# A helical minibinder against a sigma-70 region 4 protein

The starting design is a 65-residue minibinder whose two helices, joined by a loop, lie against an RNA polymerase sigma-70 region 4 domain-containing protein. All structures and binding effects here are computed, not measured in a laboratory.

Target: MTTTLVTMPLPTDDPITLYLYGIAWEKAMERLPGPPHSTSGPVTSAEHLALLATLADFSAGLETNILTATYYACEFKVPQAEIGRSCGISRQAVRQRLAKAVAIRETHQRDSPYWDYDYDYLEDE

Starting binder: MTPEDRKRFNELMAEFRSIDVQVYKLIIFMLTDEEGSGKDYAEVKRLFREGGRVHKKIMRILKRS

Here is the predicted structure of the unmutated complex.
Amino acid sequence: MTTTLVTMPLPTDDPITLYLYGIAWEKAMERLPGPPHSTSGPVTSAEHLALLATLADFSAGLETNILTATYYACEFKVPQAEIGRSCGISRQAVRQRLAKAVAIRETHQRDSPYWDYDYDYLEDE
Amino acid sequence: MTPEDRKRFNELMAEFRSIDVQVYKLIIFMLTDEEGSGKDYAEVKRLFREGGRVHKKIMRILKRS
């Protein structure tokens, strides 16, 4: 059974995406303060809001995965019009996604603390 | 990437994806089900900590490859 794990916002093999997901993961841990207010009782309103904010971080992670997938589709020579039809968006929106994906990659190739350790495909290696 | 590193990377990615799915499901449960409790909140934090540990192992492999 190969389909179960593809239905959720999963990290990809792409090193930049994995790095960004890790940052989001660490931010999520910081949002969830201390031990729970009560082990056996209901979560507090503050805990509920923290969980909601964490879910919003997952949404951002999914967007990053979409940008990465768009980038690689273009690297594999899929026409932008075909990408747009698949995603239900205009060719212009595809170009906007690609521009964002390129900008993210340029930023994180250059300035990432984690990336300085793990970025074997940088030209300075 | 060596074949050994590729195998280990794939194993760690599977573990990370499993943890990620568990965290997501538990958060949704807590946001949408009245039976969510502080035990569930604590389990979310434990899963995030474990996922962070696994993620760092993955990044170490990518760094040396």

Helix 1 covers a largely hydrophobic target surface that includes Tyr21, Trp25, Leu51, Leu55 and Phe58. Helix 2 hydrogen-bonds to the backbone of the target loop from Leu32 to Gly41, and sets binder Phe48 among target Trp25, Ala28, Met29, Leu32, Thr54 and Phe58.

## 1. Mutant V23W, Y41H, K45F

Together these swaps are predicted to impair binding greatly. No reliable pose emerges. Originally, binder Val23 meets target Trp25 and Phe58, while binder Tyr41 and Lys45 hydrogen-bond to the target loop. Crowding or lost bonds could be responsible.

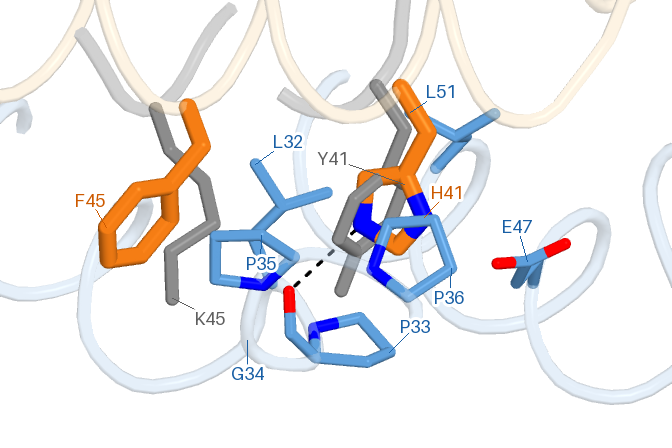
Binder Y41H and K45F near target Leu32, Pro36 and Leu51, with old side chains gray, new ones orange and target residues blue. Only one of the repeated predictions is pictured each time, with dashes for its possible hydrogen bonds; the discussion ignores those that don't recur across predictions.

## 2. Mutant R64H

The predicted effect of R64H is neutral. Near the end of helix 2, histidine gains a hydrogen bond to target Asp120 where arginine has no lasting partner. The bond brings no evident advantage, and Arg64 stays.

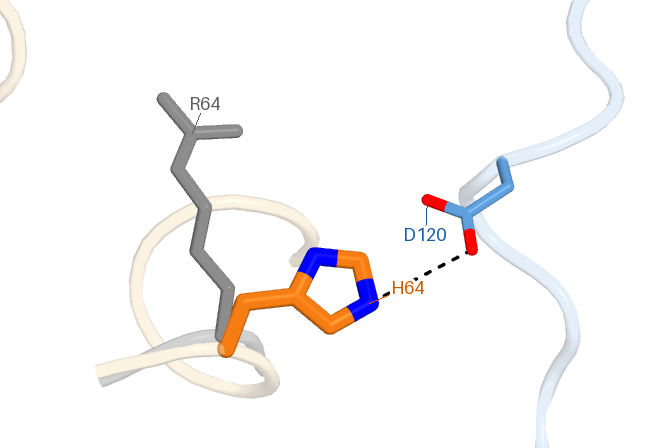
Binder R64H with target Asp120.

## 3. Mutant R17Y, K45Q, R60Y

This combination is predicted to improve binding and becomes the best design so far. Binder Gln45 preserves lysine's hydrogen bonds to the backbone of target Leu32 and Gly34, without the charge. Binder position 17 shifts from target Pro11 to Met8, while position 60 still lacks a stable contact. This mutant cannot show which swap helps.

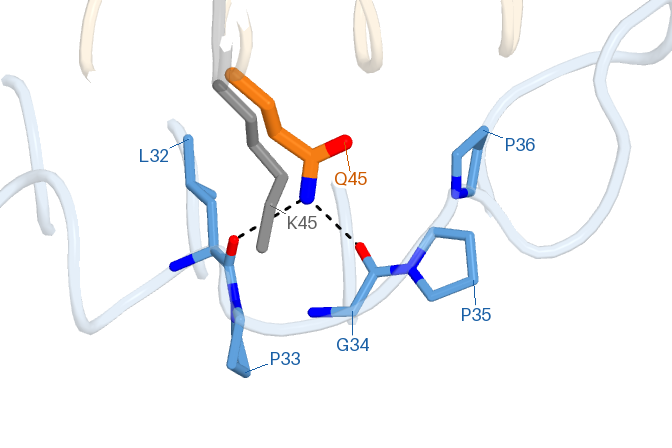
Binder K45Q beside target Leu32 through Pro36.

## 4. Mutant V44L

V44L gives a predicted loss. In helix 2, valine only grazes target Leu32 and Leu51. Leucine presses against Leu32, but binder Tyr41 loses target Val43 and Leu51, suggesting that the added bulk displaces a useful neighbor.

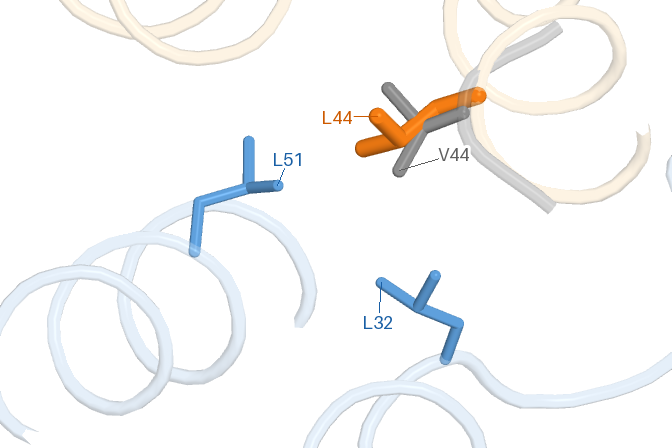
Binder V44L with target Leu32 and Leu51.

## 5. Mutant I19A, G36A, L62F

The predicted effect of these swaps is strongly negative. Binder Ala19 gives up most of isoleucine's contact with target Trp25, Ala36 still only skims the target loop, and Phe62 adds target Asp13 to its contacts. Uncovering Trp25 or stiffening the binder loop might explain the loss, but the swaps are not separated.

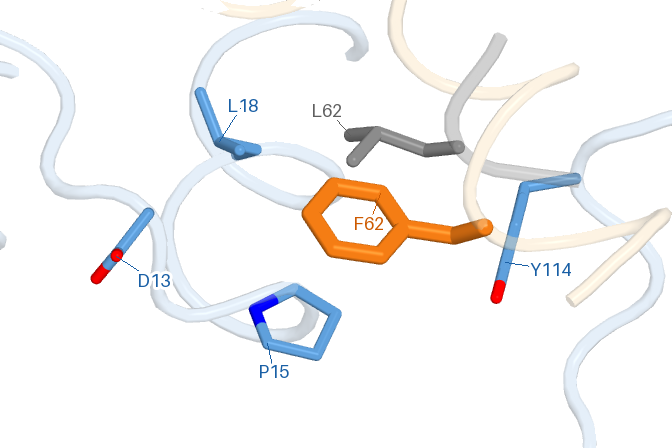
Binder L62F with target Asp13, Pro15, Leu18 and Tyr114.

## 6. Mutant Y17R

Y17R brings a predicted gain and is carried forward. The restored arginine in helix 1 rests against target Leu10, whereas tyrosine meets Met8. The benefit in mutant 3 therefore probably comes from K45Q, R60Y or both.

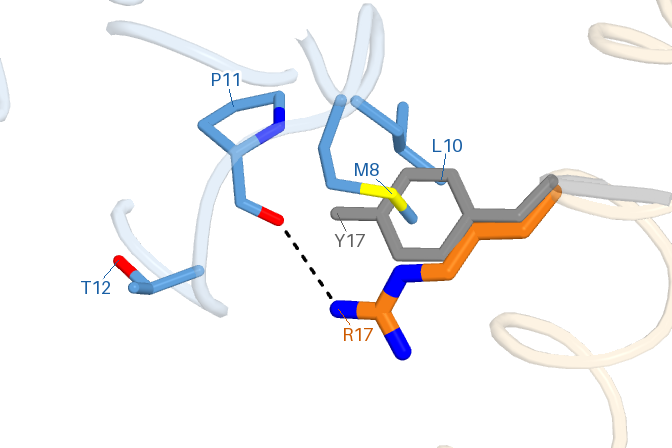
Binder Y17R with target Met8, Leu10, Pro11 and Thr12.

## 7. Mutant Y24K, F48M, H55N

Predicted binding is essentially unchanged by these swaps, which are not kept. Binder Lys24 trades packing against target Leu55 for a hydrogen bond to Tyr21. Binder Met48 retains target Ala28, Met29 and Phe58, while Asn55 loses histidine's bond to the target Leu18 backbone. Gains elsewhere, including a salt bridge from binder Lys56 to target Glu26, may offset the losses.

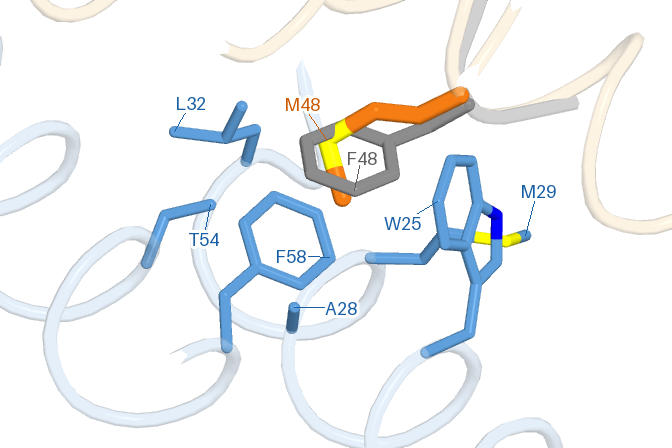
Binder F48M among target Trp25, Ala28, Met29 and Phe58.

## 8. Mutant Q45L

Q45L produces a large predicted loss. Leucine still touches target Leu32, but its side chain cannot donate glutamine's hydrogen bonds to the backbone of Leu32 and Gly34. This loop edge appears to need a polar partner.

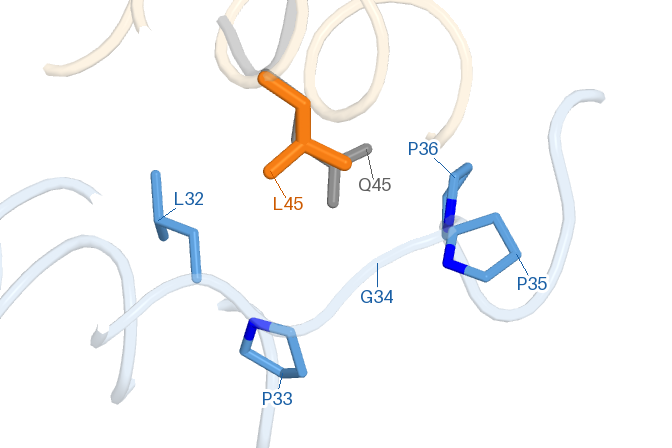
Binder Q45L beside target Leu32 through Pro36.

## 9. Mutant R6V, F48Y, K57E

These swaps are predicted to impair binding. Binder Val6 forfeits arginine's salt bridge to target Asp13, Tyr48 exchanges target Phe58 for Thr54, and Glu57 loses a glancing contact with target Asp124. Both packing and reduced positive charge near acidic residues could contribute.

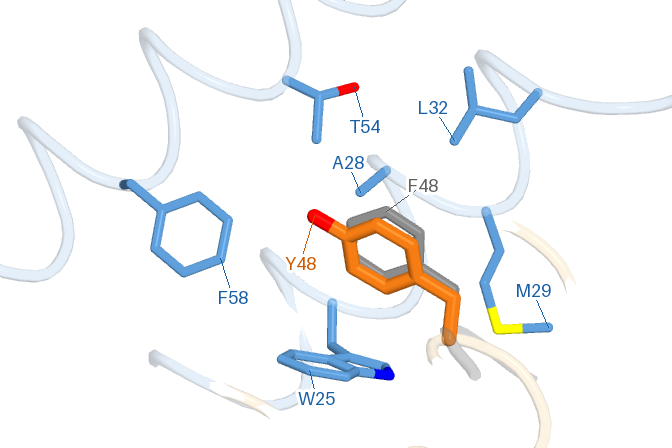
Binder F48Y among target Trp25, Thr54 and Phe58.

## 10. Mutant G38L

The predicted effect of G38L is strongly negative. The mutant cannot be placed on the target with confidence. Binder Gly38, early in helix 2, bonds backbone to backbone with target Gly41, and so close an approach probably leaves no room for leucine.

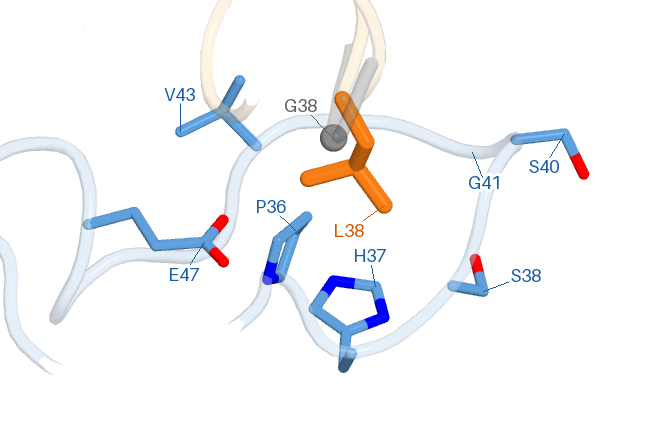
Binder G38L near target Ser38, Gly41 and Val43.

## 11. Mutant G52S

G52S is predicted to improve binding and joins the best design so far. Glycine at this helix 2 position scarcely reaches target Trp25. Serine hydrogen-bonds to target Glu26 and nestles against Met29, apparently filling a small gap with a hydroxyl suited to the neighboring carboxylate.

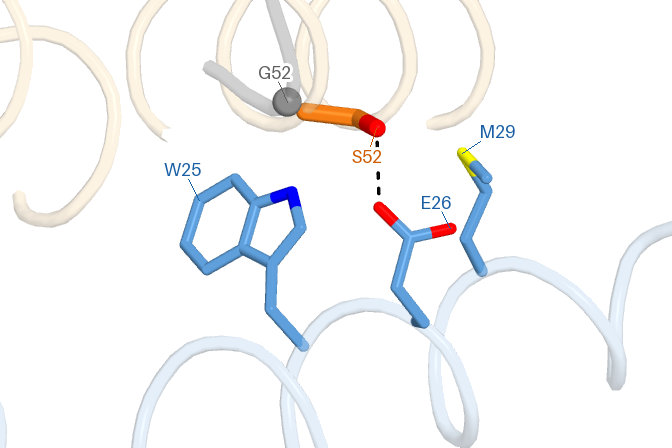
Binder G52S with target Trp25, Glu26 and Met29.

## 12. Mutant K25E, L31F, Y41R

A large predicted loss follows these swaps, and no dependable pose remains. Beforehand, binder Leu31 fits among target His48, Leu51, Leu52 and Leu55, and binder Tyr41 spans the target's loop and adjacent helix. Disturbing either is a likelier cause than replacing binder Lys25, which has no regular partner.

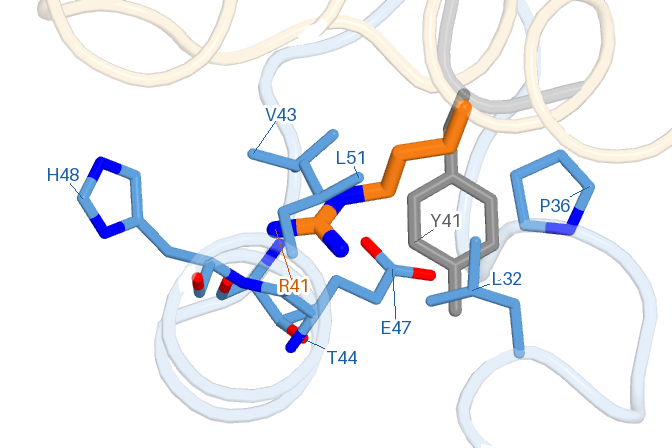
Binder Y41R, laid onto the earlier design's pose, near target Pro36, Val43, Glu47 and Leu51.

## 13. Mutant R17I

R17I is predicted to impair binding. In this background neither side chain holds a persistent target contact, so the contacts do not explain the result. Arginine is nonetheless favored here over both isoleucine and tyrosine.

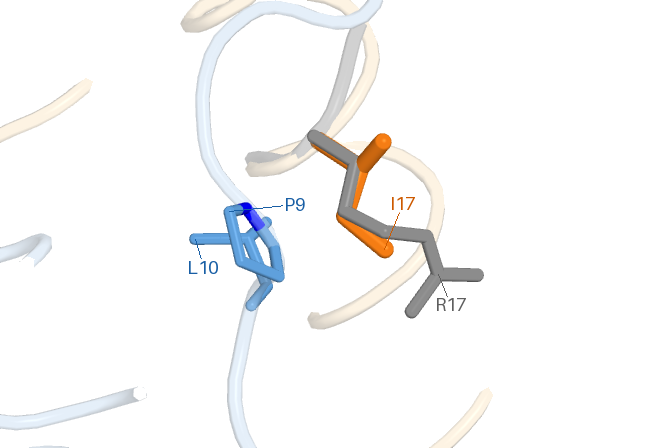
Binder R17I with target Pro9 and Leu10.

## 14. Mutant F48Y

Alone, F48Y has a negative predicted effect. Tyrosine keeps phenylalanine's other contacts but loses target Phe58, as in mutant 9. Its hydroxyl probably suits this hydrophobic pocket poorly, whereas the nonpolar methionine of mutant 7 still reaches Phe58.

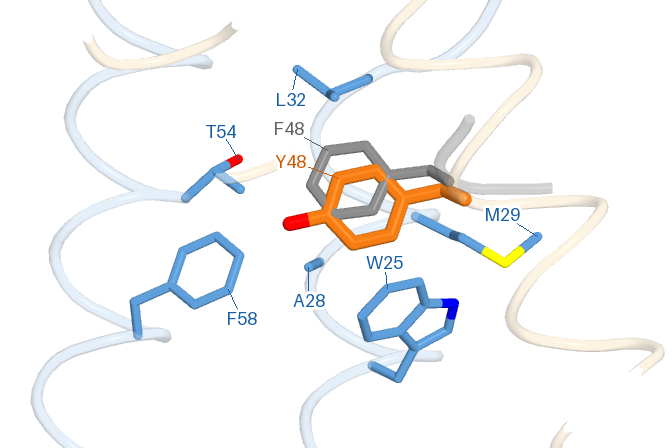
Binder F48Y among target Trp25, Met29, Leu32 and Phe58.

## 15. Mutant S37V

S37V is predicted to impair binding severely. Both versions of this binder loop residue merely brush the target loop, although binder Tyr41 loses target Val43. Branched valine may distort the turn, but the direct contacts hardly account for so large an effect.

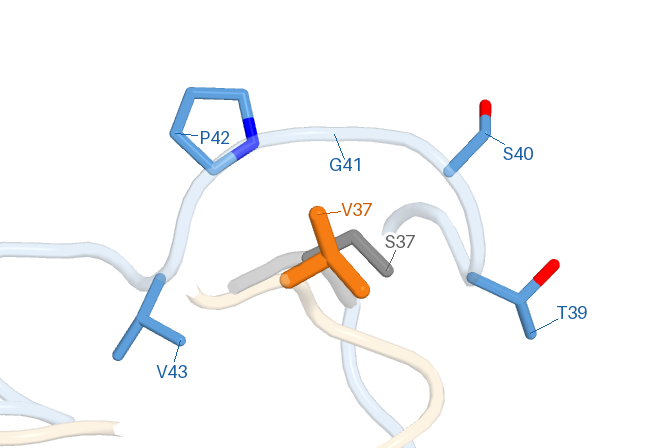
Binder S37V beside target Thr39 through Val43.

## 16. Mutant D20K, I28V, K39R

This set gives a predicted loss. In helix 1, Lys20 lacks aspartate's hydrogen bond to target Tyr21, and the shorter Val28 no longer reaches target Leu55. Binder Arg39 keeps its backbone bond to target Thr39, and binder Gly38 gains bonds to the same loop, apparently without compensating.

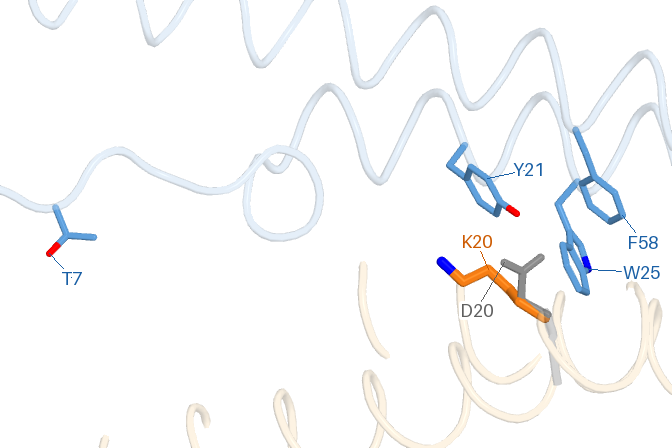
Binder D20K with target Thr7, Tyr21, Trp25 and Phe58.

## 17. Mutant S37T, Q45Y, Y60F

The combined predicted effect is strongly negative. Binder Tyr45 lies against target Leu32, Gly34 and Pro35 without glutamine's hydrogen bonds, while binder Thr37 and Phe60 make only light contact. The missing bonds recall Q45L and the branching recalls S37V, so either may contribute.

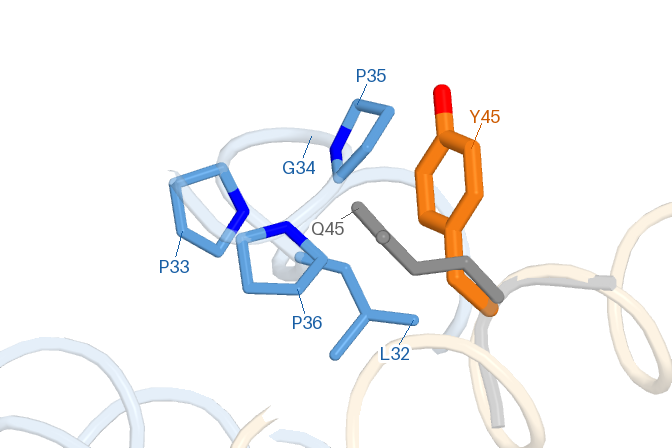
Binder Q45Y beside target Leu32 through Pro36.

## What the target wants from a binder

The best design overall is mutant 11, which carries K45Q, G52S and R60Y and shows a large predicted gain over the start, with a confidently modelled interface.

Final binder: MTPEDRKRFNELMAEFRSIDVQVYKLIIFMLTDEEGSGKDYAEVQRLFREGSRVHKKIMYILKRS

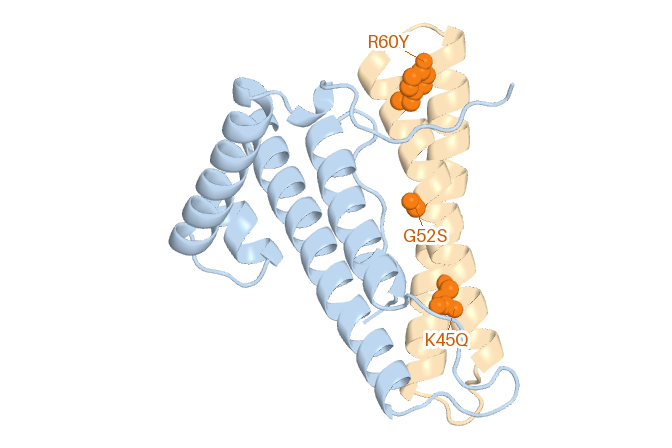
The final complex, with the target pale blue, the binder pale orange and side chains that differ from the start as orange spheres.

The predictions favor a hydrophobic face on helix 1, with binder Phe16, Ile19 and Val23 around target Trp25, and binder Ile28 and Leu31 against target Leu55. On helix 2, they favor Tyr41 bridging the target's loop and helix, and a nonpolar residue at 48 that reaches target Phe58.

The favored polar groups have specific partners: binder Asp20 with target Tyr21, a small hydroxyl at binder 52 with target Glu26, and a donor such as binder Gln45 with the target loop backbone. Arginine is preferred at binder 17, for unclear reasons.

Around the binder's turn, the predictions favor keeping Ser37, Gly38 and Val44. The clearest things to avoid are added bulk at those positions, a hydrophobic side chain at 45 and a ring hydroxyl at 48.